# Minibinder substitutions against a Flavobacteriaceae alpha/beta hydrolase

Target alpha/beta hydrolase: MQLTIQKSKSLLSLIFLFLTFQVVAQDQNLTGSWEGTLTTQGVELPVIFNISKAEGGYSSTMDSPAQGATGIPMDETKVSGNEITILFQQSGIKYVAKLEGDKLQGTFYQAGLELPLKMTKVDK

Starting binder: SAKEAVRKLRRAVRRVRREYRGKPRRERRRAVREAIREVIREAEDEGNEDAVSVLRLYAFFLFAGADQ

Here is the predicted structure of the unmutated complex.
Amino acid sequence: MQLTIQKSKSLLSLIFLFLTFQVVAQDQNLTGSWEGTLTTQGVELPVIFNISKAEGGYSSTMDSPAQGATGIPMDETKVSGNEITILFQQSGIKYVAKLEGDKLQGTFYQAGLELPLKMTKVDK
Amino acid sequence: SAKEAVRKLRRAVRRVRREYRGKPRRERRRAVREAIREVIREAEDEGNEDAVSVLRLYAFFLFAGADQ
Repeated sequence: MQLTIQKSKSLLSLIFLFLTFQVVAQDQNLTGSWEGTLTTQGVELPVIFNISKAEGGYSSTMDSPAQGATGIPMDETKVSGNEITILFQQSGIKYVAKLEGDKLQGTFYQAGLELPLKMTKVDK
Repeated sequence: SAKEAVRKLRRAVRRVRREYRGKPRRERRRAVREAIREVIREAEDEGNEDAVSVLRLYAFFLFAGADQ
């Protein structure tokens, strides 16, 4: 059977709803506070990303516990499937990670540095 | 070492923050940036490329906190 105009409109609506539903389901796993530690050349830098759902997508802030800084807003937080990308363009910072189980497995980029950064969700 | 360079950077930034307490935010931010550049420049002049890389990373976290 060939698609009719009504069947084509209904199919497009179901596809749109399905894609929207998948995005919402991923939100529940990605939101929250994620802790990890950047390590290079014997220096350790704890970092926290606080990821939340916002209108039209996601937003995030960064904490730097070693410096006592909290709530530093990130410029962009993008989610595509199980992958998250966080940008702070003023300093050329990018974090790209995949949600694998209950952990973010990713890479932190800054000014030519590429450092692995695994993060776990914390309760608070 | 990179750890010694980071300690030097932290001391320099703390000194500038105290010296510029009460100054306008723009002046404080500029002074912190200049202190960071000086420490990095010293590491570059010494040929300590490992320290330079770590200093650049740490400097971002220090500068982001300077507005607190």

All structures and binding effects here are model predictions, and experiments might show otherwise.

## Arg33Met, Asp50Glu, Phe61His

With Arg33Met, Asp50Glu and Phe61His installed, the binder is predicted to be inferior to the start, which remains the working design. Neither docks reliably, so contacts cannot explain the difference.

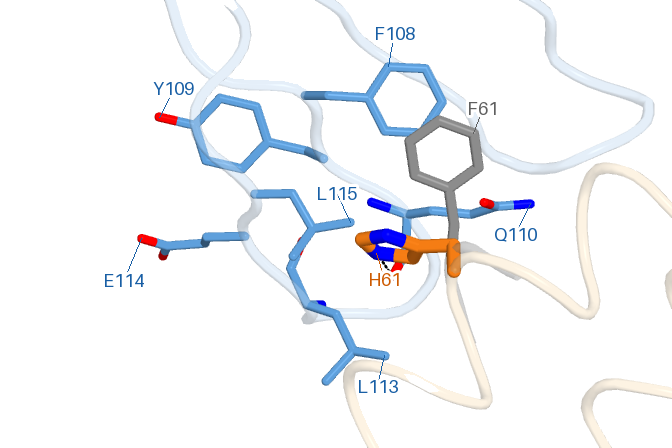
Phe61His near target Phe108 and Gln110, with the old binder laid onto the new pose (old side chain gray, new orange, target residues blue). Here and below, any dashes link polar atoms that lie close in one sampled model; the description keeps to bonds found in a majority of the models.

## Arg56Glu

Arg56Glu is probably indistinguishable from the working design in predicted binding. This charge reversal in helix 3 leaves Glu56 only grazing target Gln110 and Ala111, and is not kept.

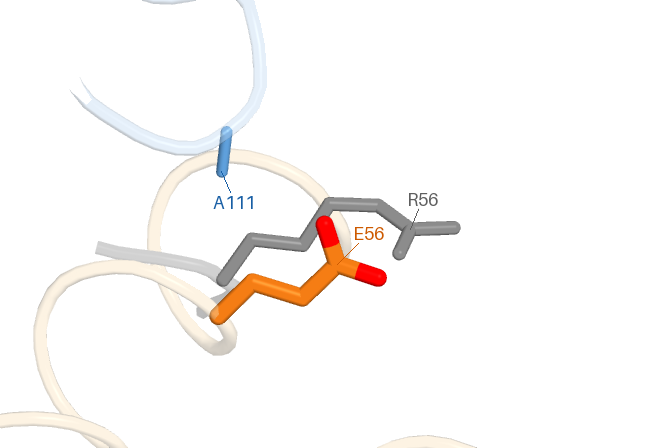
Arg56Glu beside target Ala111.

## Lys3Glu, Val54Thr, Phe61His

Should Lys3Glu, Val54Thr and Phe61His be made, predicted recognition stays about the same. The candidate still lacks a dependable binding position and is set aside.

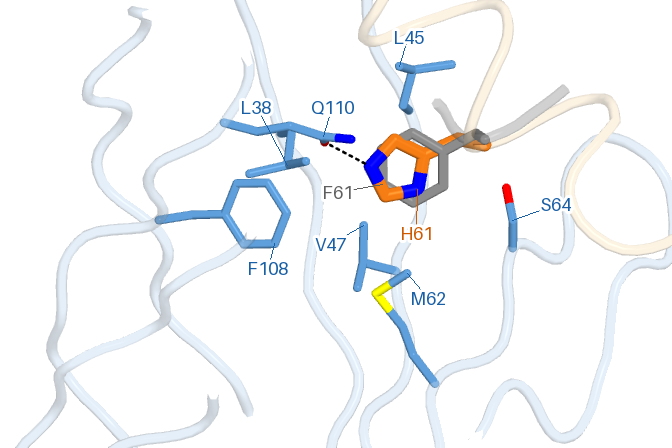
Phe61His with target Leu45, Met62, Ser64 and Gln110.

## Ala51Asp, Tyr58Phe, Phe61Leu

Carrying Ala51Asp, Tyr58Phe and Phe61Leu, the binder is expected to do worse. These helix 3 substitutions add a charge, remove a hydroxyl and replace an aromatic ring, but uncertain docking leaves the cause open.

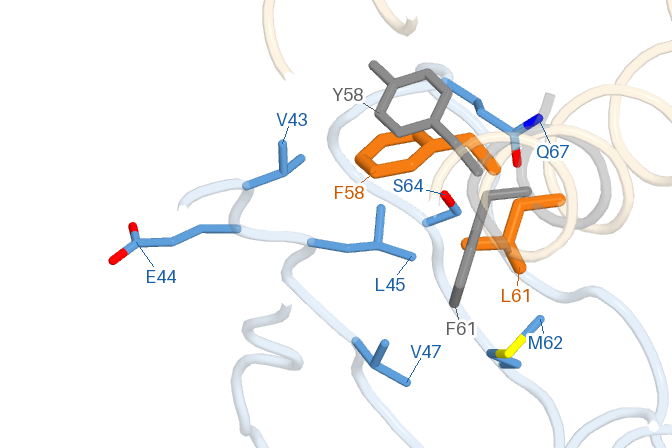
Phe61Leu and Tyr58Phe with target Val43, Leu45 and Gln67.

## Asp50Gly, Phe60Tyr, Ala64Val

Asp50Gly with Phe60Tyr and Ala64Val probably binds more loosely, by prediction. Glycine and valine generally suit helices less than the residues they replace, though no reliable interface is available to explain the result.

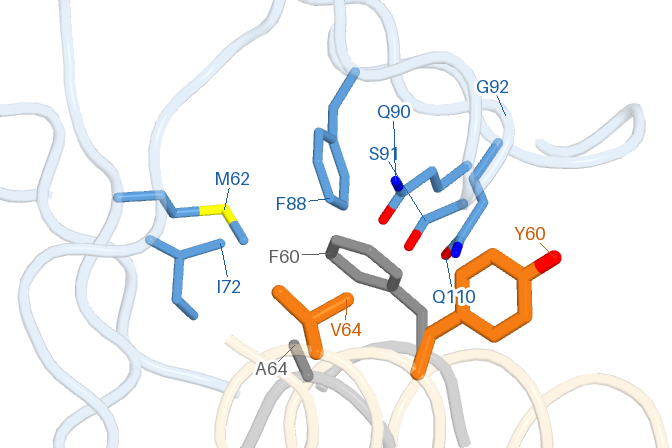
Phe60Tyr and Ala64Val with target Ile72, Phe88 and Ser91.

## Gln68Asn

If Gln68Asn is made, computed recognition is essentially unaltered. The shorter amide at the binder's C-terminus makes no lasting target contact, and the start remains the working design.

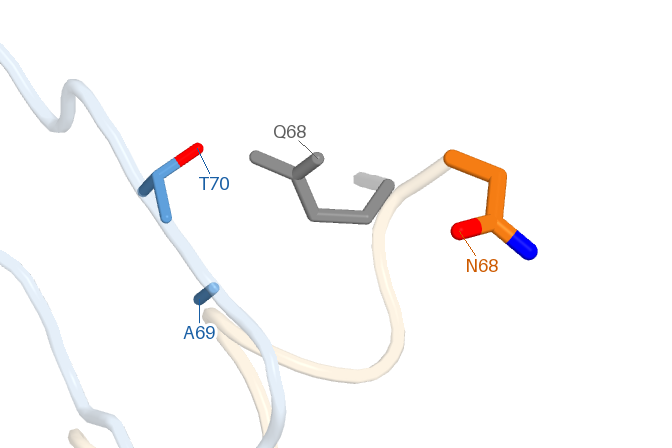
Gln68Asn near target Ala69 and Thr70.

## Ala51Phe, Val54Thr, Phe61His

With Ala51Phe, Val54Thr and Phe61His installed, the binder is predicted to be far superior, and this becomes the working design. Helix 3 now has a defined place on the target.

Binder His61 packs against target Leu45, Met62, Ser64 and Gln67 and hydrogen-bonds to Ser64 and Gln110. Its ring offers polar nitrogens that phenylalanine lacks, which plausibly suits this mixed surface. Binder Thr54 similarly combines packing on target Thr40 and Val43 with a hydrogen bond to Thr40. Binder Phe51 only brushes target Gln41.

Thr54 and His61 gave no gain earlier alongside Lys3Glu, so Phe51 or the retained Lys3 may matter too.

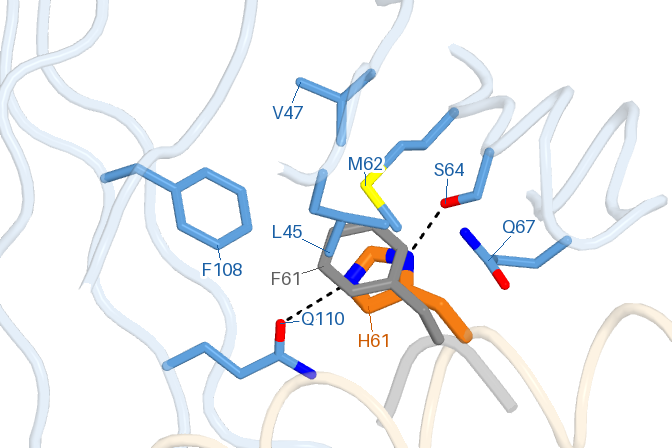
Phe61His among target Leu45, Met62, Ser64, Gln67 and Gln110.

## Glu44Ile, Asp50Glu, Phe60Gln

The prediction for Glu44Ile, Asp50Glu and Phe60Gln is much looser binding than the working design. Binder Phe60 rests on target Ile72, Phe88, Ser91 and Ile93, whereas Gln60 packs against and hydrogen-bonds to target Gln110. Binder position 50 keeps its backbone hydrogen bond to target Gln41, and position 44, in helix 2, stays off the interface.

Binder Thr54 gains a hydrogen bond to target Gln41, but binder Ala64 loses target Ile72 and binder Gln68 loses target Ala69 and Thr70. The reduced packing at this end may explain the decline.

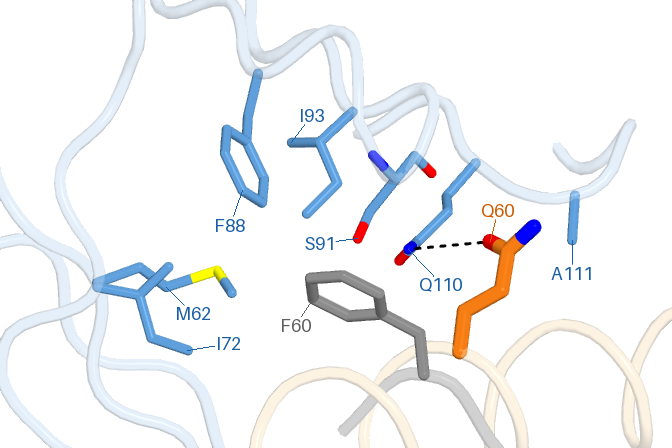
Phe60Gln with target Ile72, Phe88, Ile93 and Gln110.

## Glu19Arg

Should Glu19Arg be made, predicted recognition deteriorates sharply. Neither residue at this helix 1 position steadily contacts the target, so the effect is presumably indirect, perhaps from adding positive charge to an arginine-rich stretch.

Helix 3 contacts shift: binder Phe60 trades target Ile72 for Met62, while binder Tyr58 and His61 lose packing on target Gln67 and Ser64, respectively. Binder Leu62 gains a backbone hydrogen bond to target Gln67.

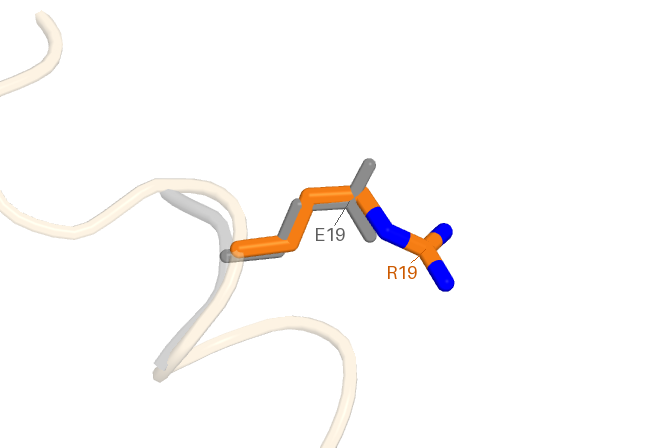
Glu19Arg, with the old binder laid onto the new pose and no target residue close enough to draw.

## Ser53Asp, Thr54Phe, Arg56Leu

With Ser53Asp, Thr54Phe and Arg56Leu, the modelled binder is far inferior and no longer docks reliably. In the working design, Ser53 hydrogen-bonds to the backbone of target Ala111 and packs on Leu113. Aspartate may suit that carbonyl and nonpolar surface poorly, while phenylalanine removes Thr54's hydroxyl and may crowd target Thr40 and Val43. Binder Arg56 only skims target Ala111.

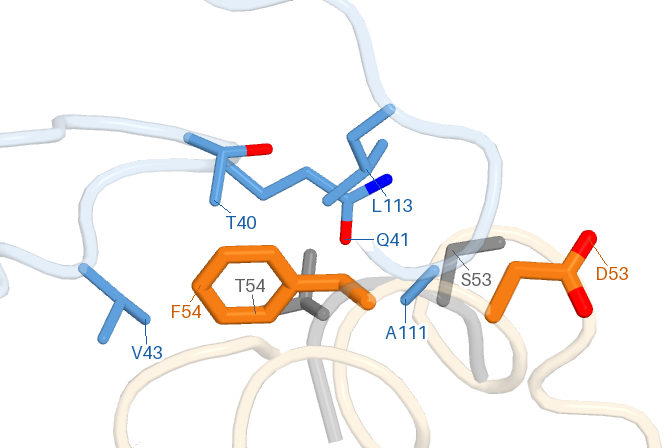
Thr54Phe and Ser53Asp laid onto the earlier pose, with target Thr40, Val43, Ala111 and Leu113.

## Tyr58Leu, Phe60His, Ala64Leu

Tyr58Leu, Phe60His and Ala64Leu together are expected to bind much more loosely, with no settled position. Binder Tyr58 lies across target Val43, Glu44, Leu45 and Gln67 and hydrogen-bonds to the Glu44 backbone, a bond leucine's side chain cannot make. Both binder residues that pack on target Ile72 also change, so the cause is not isolated.

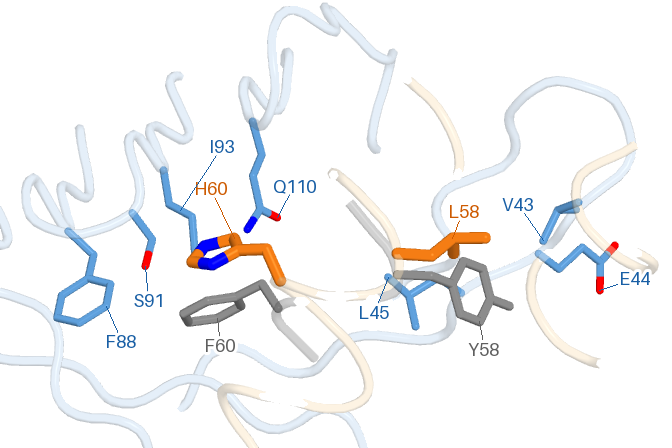
Phe60His and Tyr58Leu laid onto the earlier pose, with target Glu44, Leu45, Phe88 and Ile93.

## Lys3Glu, Phe63Leu, Gly65Ala

If Lys3Glu, Phe63Leu and Gly65Ala are made, computed recognition falls steeply. Binder Glu3 adds target Val43 to Lys3's contact with target Gly42. Binder Ala65 packs on target Gln67 and Ala69, which glycine hardly reaches, and binder position 63 stays off the interface. These contacts do not explain the loss.

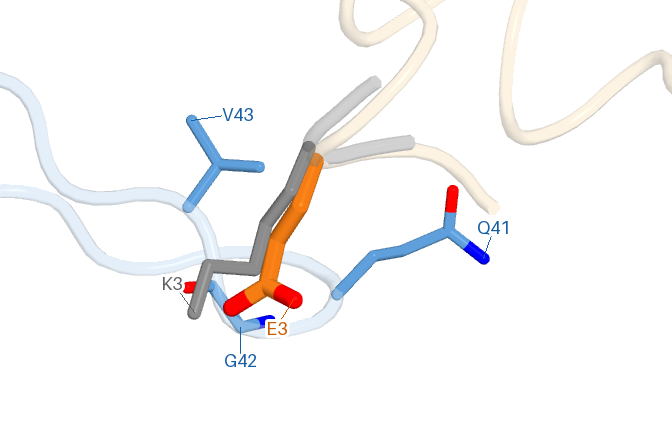
Lys3Glu beside target Gln41, Gly42 and Val43.

## Asp50Glu, Phe60Gln, Ala64Leu

With Asp50Glu, Phe60Gln and Ala64Leu installed, the binder is predicted to be superior and becomes the working design. Binder Leu64 packs on target Phe88, where Ala64 touched Ile72. Binder Gln60 gives up phenylalanine's packing and just reaches target Ser91 and Gln110.

Binder position 50 drops from a backbone hydrogen bond to a light touch on target Gln41. Binder Thr54 loses target Val43, and binder Gln68 its hydrogen bond to target Thr70.

The same Asp50Glu and Phe60Gln fared far worse with Glu44Ile. Leu64 may restore the nonpolar cover that Phe60 gave target Phe88, although retaining binder Glu44 could also account for the difference.

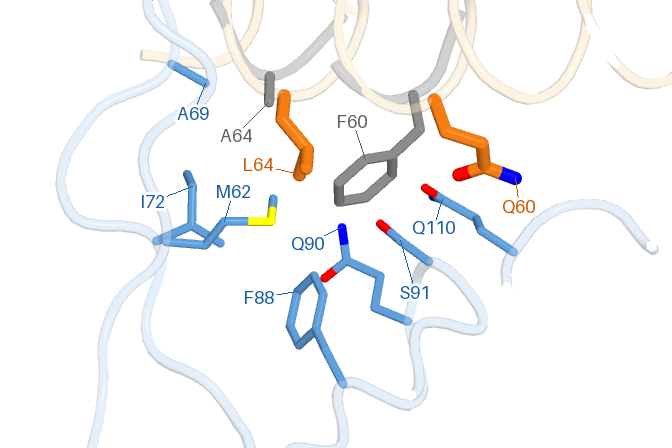
Phe60Gln and Ala64Leu with target Ile72, Phe88, Ser91 and Gln110.

## Lys3Glu, Asn48His, Arg56Lys

Lys3Glu, Asn48His and Arg56Lys probably match the working design in predicted binding, and are not kept. Binder Glu3 packs on target Val43, which Lys3 only grazes, while binder Ala2 loses target Gln41. Binder loop position 48 stays clear of the target, and Lys56 skims target Ala111 as arginine does.

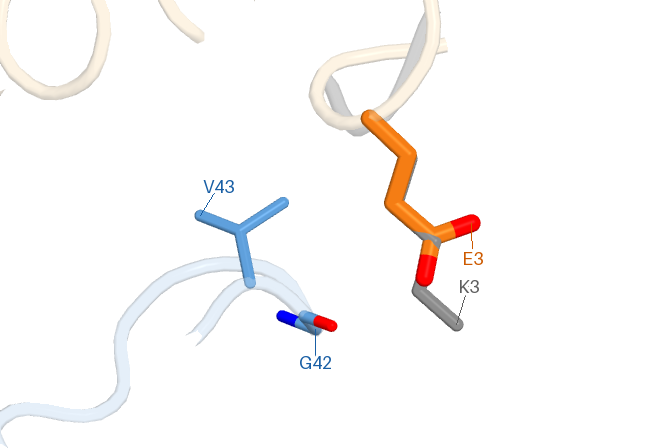
Lys3Glu beside target Gly42 and Val43.

## Ala59Gly

Should Ala59Gly be made, predicted recognition improves, and the working design takes it on. Neither residue makes a steady target contact, but binder Thr54 switches its hydrogen bond from target Thr40 to Gln41. Losing the methyl group may let helix 3 settle differently. The switch alone is a doubtful explanation, since the Gln41 bond also appears in the much poorer Glu44Ile candidate.

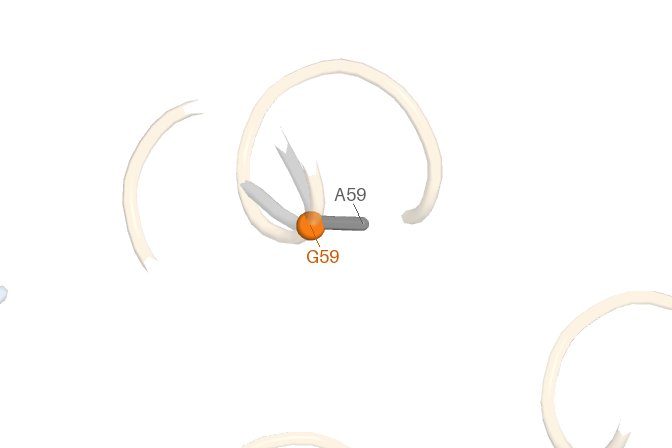
Ala59Gly, with no target residue close enough to draw.

## Arg10Thr, Tyr58Ser, Gln68Thr

With Arg10Thr, Tyr58Ser and Gln68Thr, the binder is predicted to be far inferior, and its docking becomes uncertain. All three shorten side chains that reach the target. Binder Arg10 hydrogen-bonds from helix 1 to target Gln67 and the Ala66 backbone. Binder Tyr58 covers target Val43, Leu45 and Gln67 and bonds to the Glu44 and Leu45 backbone. Binder Gln68 packs on target Ala69, Thr70 and Ile72 and bonds to the Thr70 backbone. Any of these losses could contribute.

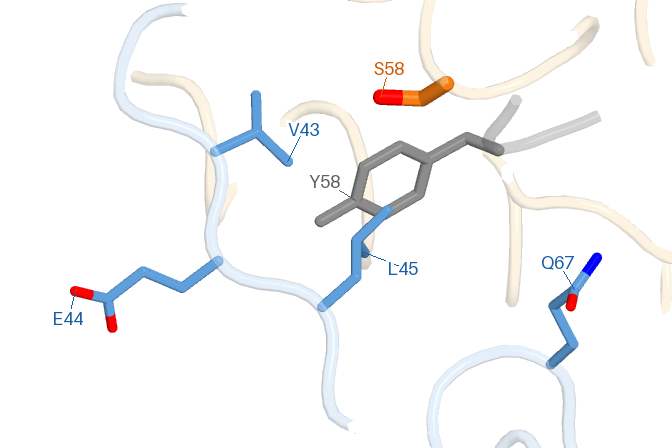
Tyr58Ser with target Val43, Glu44, Leu45 and Gln67.

## Ser53Ala, Leu57His, His61Asn

Ser53Ala, Leu57His and His61Asn are expected to loosen binding greatly, leaving no reliable binding position. Binder Ser53 packs on target Leu113, and binder Leu57 on target Leu45, Gln110 and Leu113. Histidine at 57 may be too polar between those leucines, and asparagine may be too small to reproduce His61's packing and hydrogen bonds.

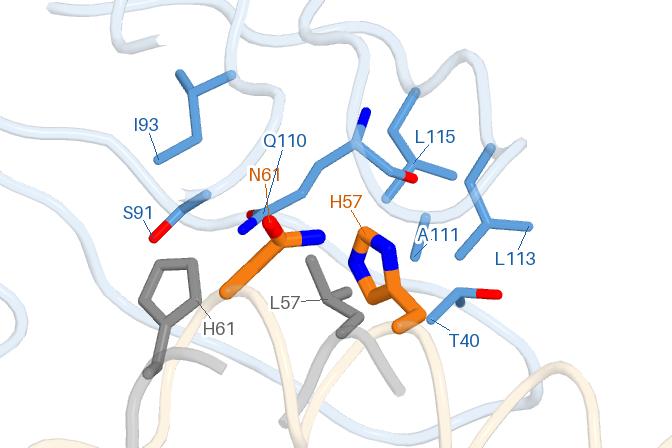
His61Asn and Leu57His laid onto the earlier pose, with target Gln110, Leu113 and Leu115.

## The resulting design

The best design carries Asp50Glu, Ala51Phe, Val54Thr, Ala59Gly, Phe60Gln, Phe61His and Ala64Leu. It is predicted to bind far better than the start, with a confidently modelled interface.

Final binder: SAKEAVRKLRRAVRRVRREYRGKPRRERRRAVREAIREVIREAEDEGNEEFVSTLRLYGQHLFLGADQ

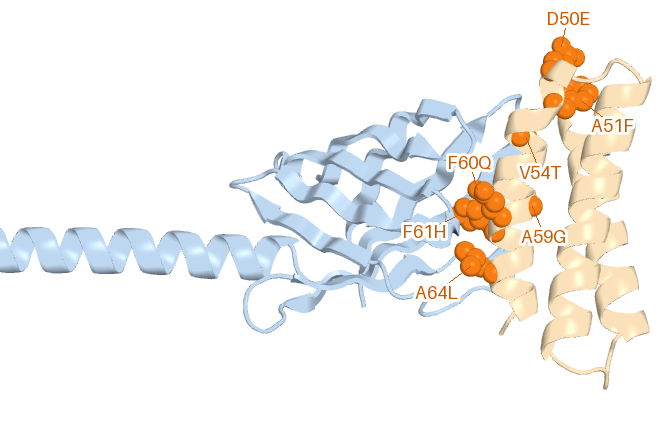
The final complex, with the target pale blue, the binder pale orange and side chains that differ from the start as orange spheres.

## What this target wants from a binder

The predictions favor a helix 3 that combines packing with hydrogen bonds, though most positions are tested only in combination. At its center, they favor binder Leu57 against target Leu45 and Leu113, Tyr58 reaching the target's Glu44–Leu45 backbone, and His61 bonding to target Ser64 and Gln110.

At one end, small polar binder residues at 53 and 54 meet target Leu113 and Thr40–Gln41. At the other, target Phe88 appears to want a nonpolar partner, here binder Leu64, with Gln60 bonding to target Gln110. The long polar side chains of binder Arg10 and Gln68 hold target Ala66–Gln67 and Thr70.

The predictions disfavor combinations that shrink binder residues 10, 58, 61 or 68, put charge or bulk at 53 and 54, or make 57 polar. Positions off the interface count too: glycine is preferred to alanine at binder position 59, and arginine is strongly disfavored at 19.